Biochemist: The target is a cupin domain-containing protein from the Terrabacteria group.

Target sequence: MGHQVGQQQRLIETPTVRVTRWTLPSGHGTGRHRHEHDYVVVPMTGGTLNVIDASGESTTMQQVAGEPYAGSAGVEHDVVGADSSNVVFIEVELLMR

Starting minibinder: SEELREEIRRLEEEIRRIVDEVEDETIKEVARTLMAIDPNDPAGSSRGVIRAKPKKSGAAALRELLKFILLVSRLIRLRAELAQ

Structural biologist: Every structure and effect here comes from comparing computed models of the complex, not from measurement.

Biochemist: In the first trial, do P39T and P54Q weaken binding?

Structural biologist: Yes, greatly, by prediction. The binder's loop residue P39 hydrogen-bonds through its backbone to target R21 and rests on T45 and V88; threonine only meets target M44. Binder D38 also loses its bond to R21. Q54 trades target P15 for a hydrogen bond to T16, apparently too little compensation.

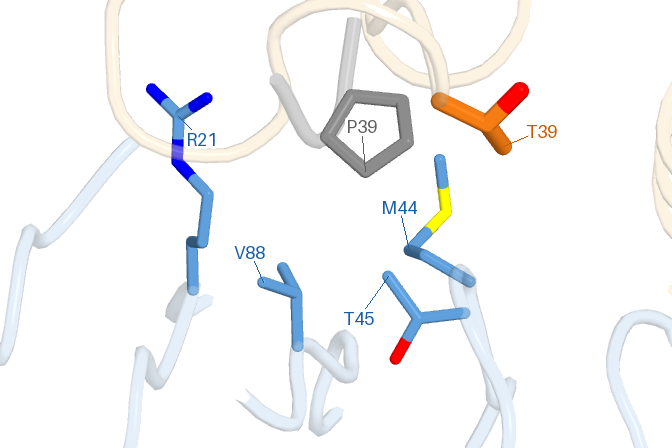
P39T beside target R21, M44, T45 and V88, with the old side chain gray, the new one orange and target residues blue. The close-ups each come from a single predicted structure, whose polar contacts are dashed; a bond that most other predictions lack is treated as absent in the text.

Biochemist: Could I50L, S57Y, L62M and S73F cost the binder some grip?

Structural biologist: Yes, the predicted grip loosens drastically, and no reliable pose emerges. Originally, binder I50 pairs backbones with target L11 and E13, L62 covers target L94 and M96, and S73 sits against target G66 and P68. Phenylalanine may be too bulky there, but the culprit isn't isolated.

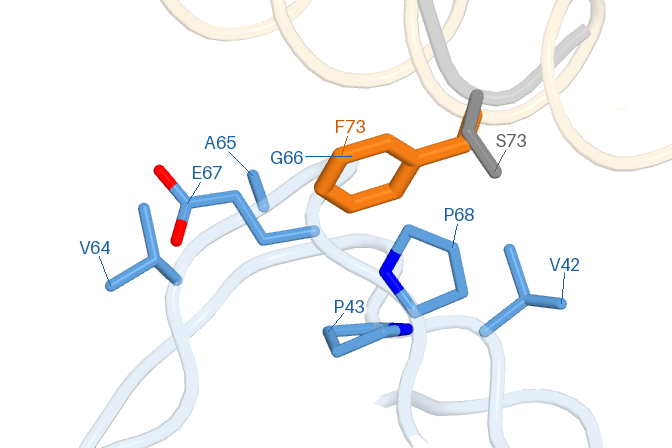
S73F laid onto the earlier pose, near target G66, E67 and P68.

Biochemist: Quick sanity check on L66I with I76L: gain, loss or wash?

Structural biologist: A large predicted loss. In the binder's third helix, I76 touches target M44, A65 and G66, whereas leucine keeps only M44. Position 66 loses its faint touch on target V40. Both replacements stay hydrophobic, so shape probably matters.

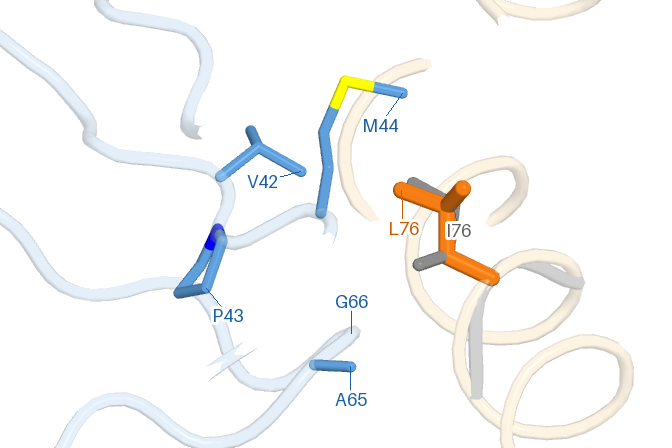
I76L with target M44, A65 and G66.

Biochemist: Does the variant with D38W and R77L enhance binding?

Structural biologist: No, modelled binding falls sharply, and the placement becomes uncertain. Binder D38 normally offers its backbone to target R21, and R77 hydrogen-bonds to the backbone of target G66. A leucine side chain cannot make that bond, though tryptophan may also disturb the loop.

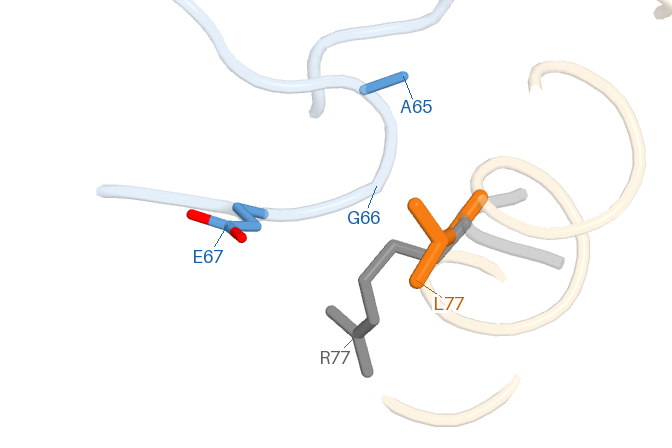
R77L with target A65, G66 and E67.

Biochemist: Are V30I, A52Q, G58L and A61V harmful or helpful to the complex?

Structural biologist: Plainly harmful in the prediction. Binder I30 keeps target I12 and adds V17, while L58 reaches target M96 and R97. Q52 loses a glancing touch on target T14, and position 61 stays out of contact. The contacts don't explain the decline.

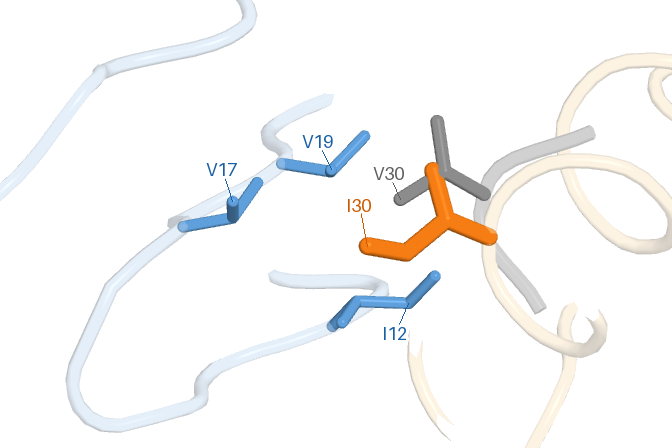
V30I with target I12, V17 and V19.

Biochemist: Is binding impaired by P42E, P54A, L65D and R77L?

Structural biologist: Yes, severely, the model says, and it finds no trustworthy arrangement. The replaced binder prolines contact target Q9 and P15, and R77 bonds to target G66. L65D puts a charge near the target's hydrophobic V17, V92 and L94, which could be costly.

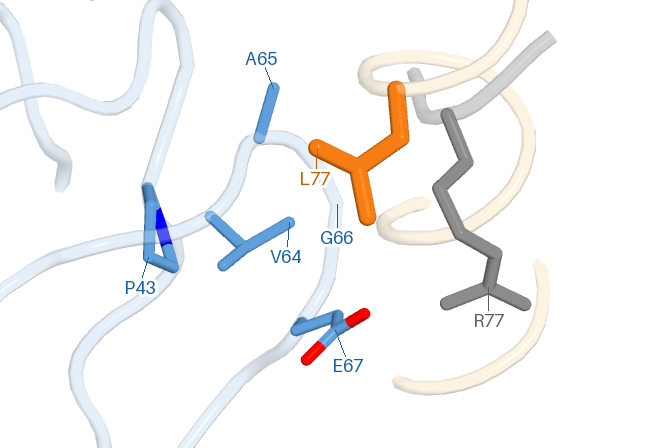
R77L laid onto the earlier pose, near target A65, G66 and E67.

Biochemist: Do E25P and R77K weaken binding?

Structural biologist: No, they plainly strengthen predicted binding, and both carry forward into the current lead. K77 exchanges arginine's hydrogen bond to target G66 for a salt bridge with target E67. Binder L70 gains target P68, while some packing elsewhere fades. P25 makes no lasting contact but might steady the start of the second helix, so credit is unresolved.

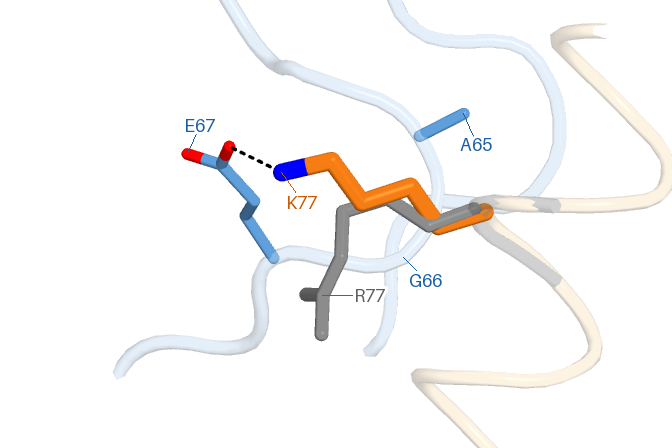
R77K with target A65, G66 and E67.

Biochemist: Could T26S, I37F, D38Q and V49H loosen the current lead's grip?

Structural biologist: Yes, the computed grip is much looser. Binder I37 nestles among target L11, M44 and I90, but phenylalanine retains only M44, suggesting the ring fits poorly. S26 lets go of target V17, Q38 of R21, and H49 of a slight contact with E13.

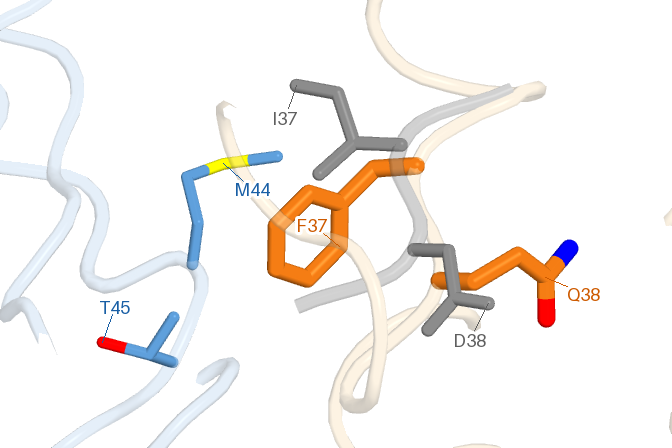
I37F and D38Q near target M44 and T45, with the old binder laid onto the new pose.

Biochemist: What about V49I, S57N, A59P and L62R: gain, loss or wash?

Structural biologist: A clear predicted gain, and all of them join the current lead. Binder R62 preserves leucine's packing on target L94 and M96 and adds a salt bridge to target D38. N57, previously a disengaged serine, meets target M96 and hydrogen-bonds to the backbone of R97, which P59 just brushes. I49 settles on target R10 and I12, and the backbone bond to target R21 passes from binder D38 and P39 to P42. No single replacement can claim the gain.

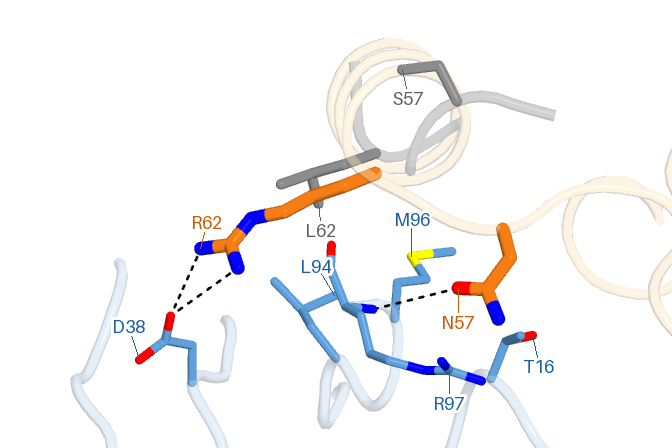
L62R and S57N with target D38, L94, M96 and R97.

Biochemist: Does the A43G and R47P variant enhance binding?

Structural biologist: No, predicted binding is about unaltered, so the current lead stays. In the binder's loop, glycine gives up alanine's contact with target T23, and proline loses a light touch on target Q9. Binder P39 takes over from P42 at target R21 and T45, perhaps compensating.

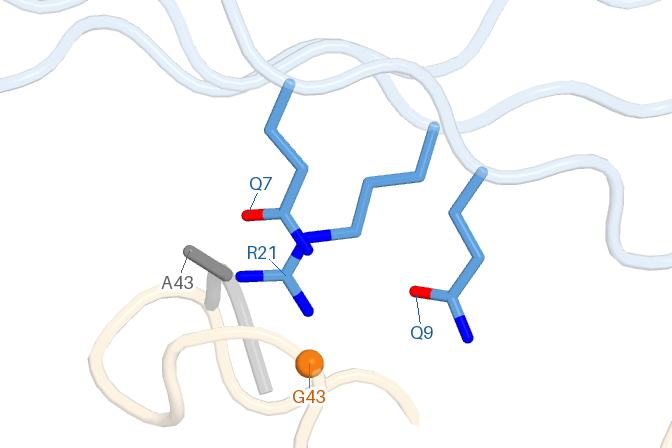
A43G near target Q7, Q9 and R21, with the old binder laid onto the new pose.

Biochemist: Are I37V, I49V, R62Q and K77R harmful or helpful?

Structural biologist: Neither; they are predicted to be roughly neutral. Binder V37 still covers target M44 and I90, V49 keeps R10 and I12, and Q62 keeps L94 and M96. The salt bridges to target D38 and E67 disappear, while R77 regains its bond to target G66. Those charge pairs therefore look dispensable in this combination.

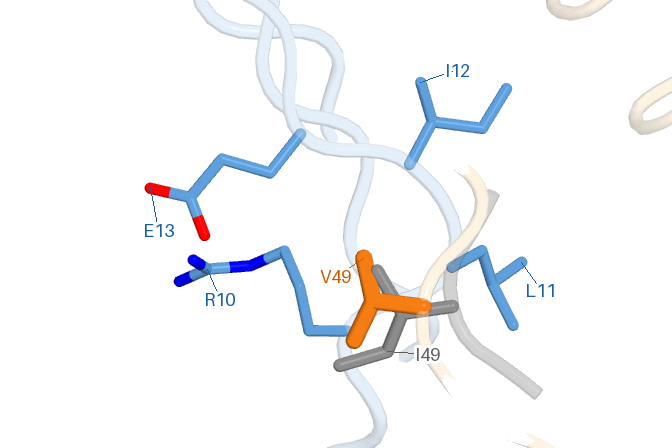
I49V with target R10, L11, I12 and E13.

Biochemist: Is binding impaired by S45T, A52Q, N57W and I76N?

Structural biologist: Yes, heavily, in the model. Binder W57 leaves target M96 and R97 for T16, V17 and the L95 backbone. N76 loses target G66 and sets a polar amide against M44, plausibly a poor match. Positions 45 and 52 only graze the target, before and after.

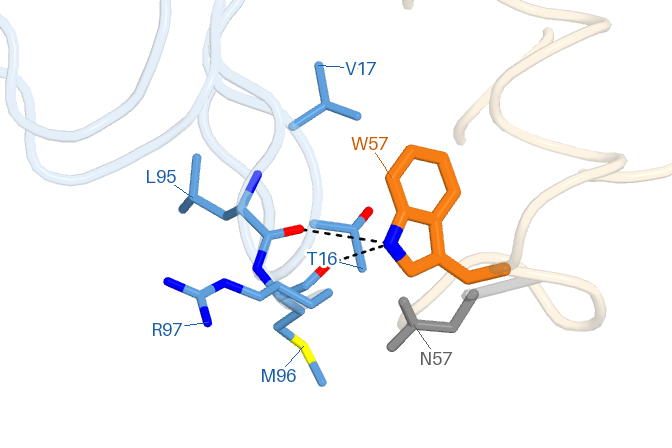
N57W with target T16, V17, L95, M96 and R97.

Biochemist: Do T26S and I37T weaken binding?

Structural biologist: No, predicted binding looks largely unaffected. Binder S26 retains the hydrogen bond to target T14, and as it releases target V17, binder V30 picks that up. T37 holds target M44 but loses I90. Modest trimming seems tolerated here.

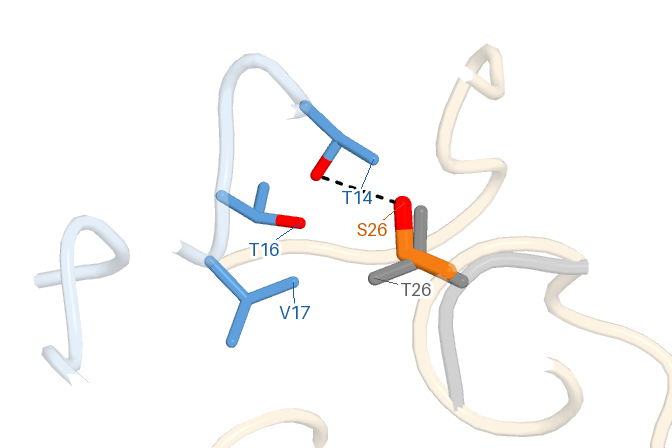
T26S with target T14, T16 and V17.

Biochemist: Could S45G and S46N cost some grip?

Structural biologist: No, the expected grip stays much as before. Binder S45 only skims target Q9 and R21, and glycine still skims Q9. Neither residue at 46 engages the target, so there is probably little to lose.

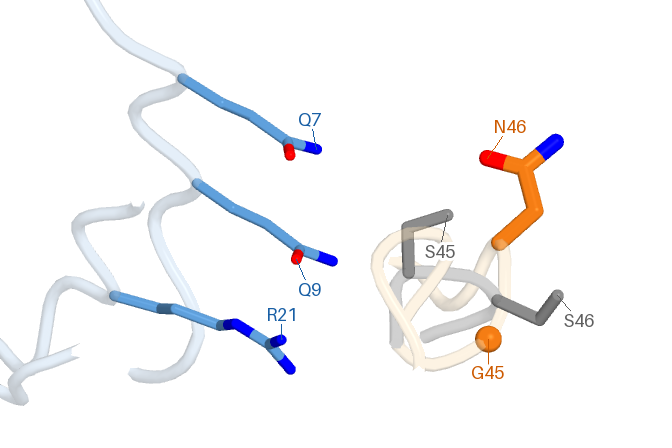
S45G and S46N near target Q7, Q9 and R21.

Biochemist: Gain, loss or wash for I37S, R51Q, R62E and K77M?

Structural biologist: A plain loss, as modelled. Binder S37 hardly reaches target M44 and I90, and M77 cannot pair with target E67. E62 swaps the salt bridge to target D38 for one to R97 and loses M96. Q51 drops faint contacts with target E13 and T14. These losses may add up.

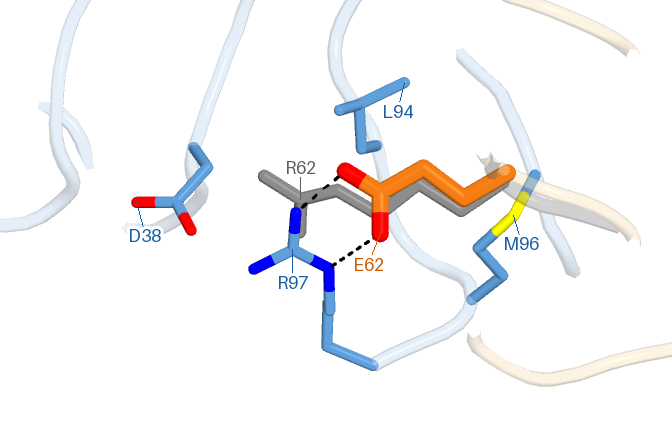
R62E with target D38, L94, M96 and R97.

Biochemist: Does the variant with S45N and P54V enhance binding?

Structural biologist: No, computed binding is essentially unchanged. Binder V54 lies on target P15 and T16 just as proline does, suggesting another compact nonpolar residue can serve. N45 makes fuller contact with target Q9 without evident benefit.

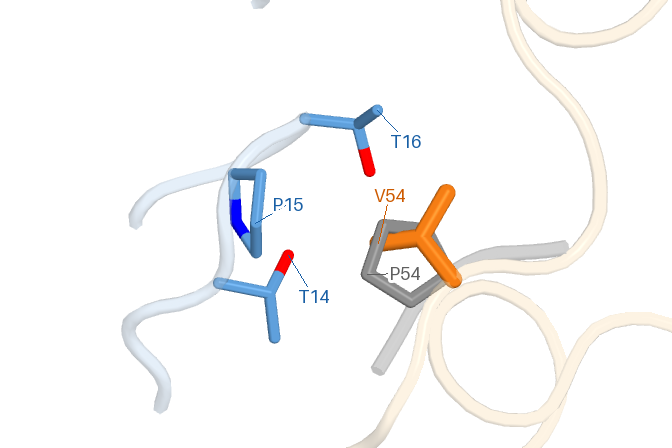
P54V with target T14, P15 and T16.

Biochemist: Are T33K, P42W, P54Y and S73Y harmful or helpful?

Structural biologist: Very harmful, by prediction, with no dependable binding geometry. In the current lead, T33 rests on target L11 and I12, P42 on T45 and V88, P54 on P15 and T16, and S73 on G66 and P68. Each replacement is larger, so crowding is a reasonable guess.

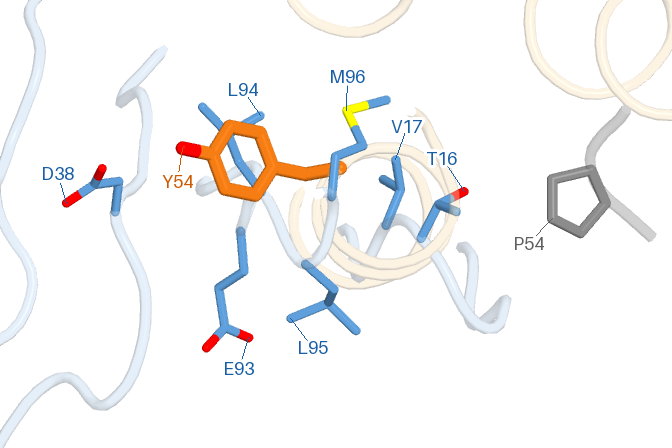
P54Y laid onto the earlier pose, near target T16, V17, L94 and M96.

Biochemist: Is binding impaired by A43L and R47Q?

Structural biologist: No, it's predicted to be roughly preserved. Binder L43 leaves target T23 and grazes Q7, while Q47 loses a marginal contact with target Q9. Binder P39 again replaces P42 at target R21, T45 and V88. That switch accompanies both neutral and poorer variants, so it says little about outcome.

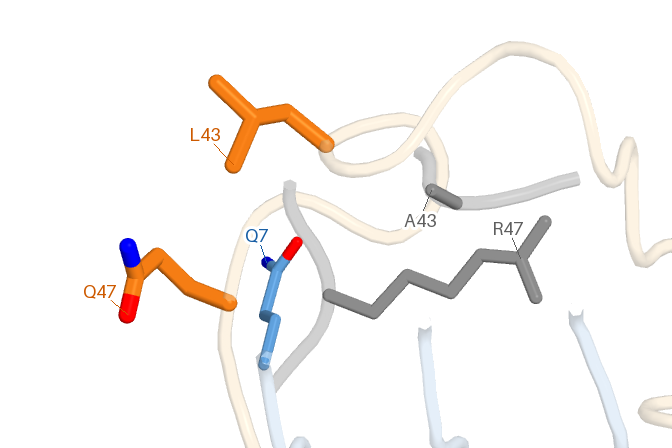
A43L and R47Q near target Q7, with the old binder laid onto the new pose.

Biochemist: Which design comes out best overall?

Structural biologist: The current lead, carrying E25P, V49I, S57N, A59P, L62R and R77K. Its predicted binding is far better than the starting design's, and its interface is confidently modelled.

Final sequence: SEELREEIRRLEEEIRRIVDEVEDPTIKEVARTLMAIDPNDPAGSSRGIIRAKPKKNGPAARRELLKFILLVSRLIKLRAELAQ

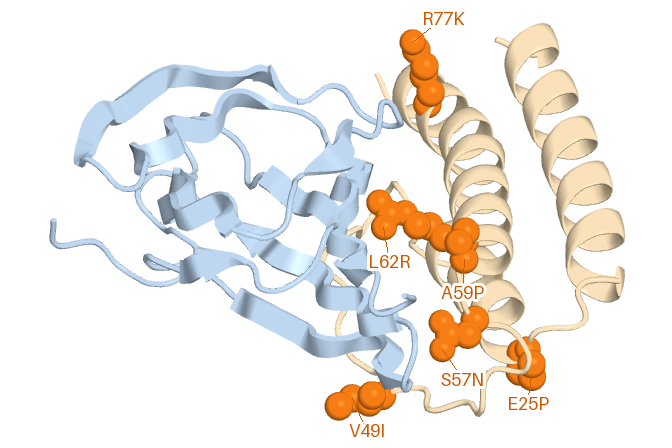
The whole final complex, with the target pale blue, the binder pale orange and side chains that differ from the start as orange spheres.

Biochemist: So what does this target want from a binder?

Structural biologist: The predictions favor compact, largely nonpolar coverage of its strands: binder V30 and T33 on target I12, L34 on I90, and I69 on V40 and V92. Binder I50 pairs backbones with target L11 and E13, and a loop proline's backbone binds target R21. Binder position 37 accepts isoleucine, valine or threonine against target M44, while 76 does best with isoleucine. Position 49 suits isoleucine or valine, 54 proline or valine, and 73 a small serine.

At the edges, they favor a hydroxyl at binder 26 for target T14, asparagine at 57 for the target's R97 backbone, arginine or glutamine at 62 over target L94 and M96, and lysine or arginine at 77 beside target G66 and E67. Binder positions 43 and 45 to 47 look forgiving.

They disfavor variants with aromatics at binder 37, 38, 42, 54, 57 or 73, acids at 62 or 65, or nonpolar residues at 77, although those replacements always come with others, so each warning remains an inference.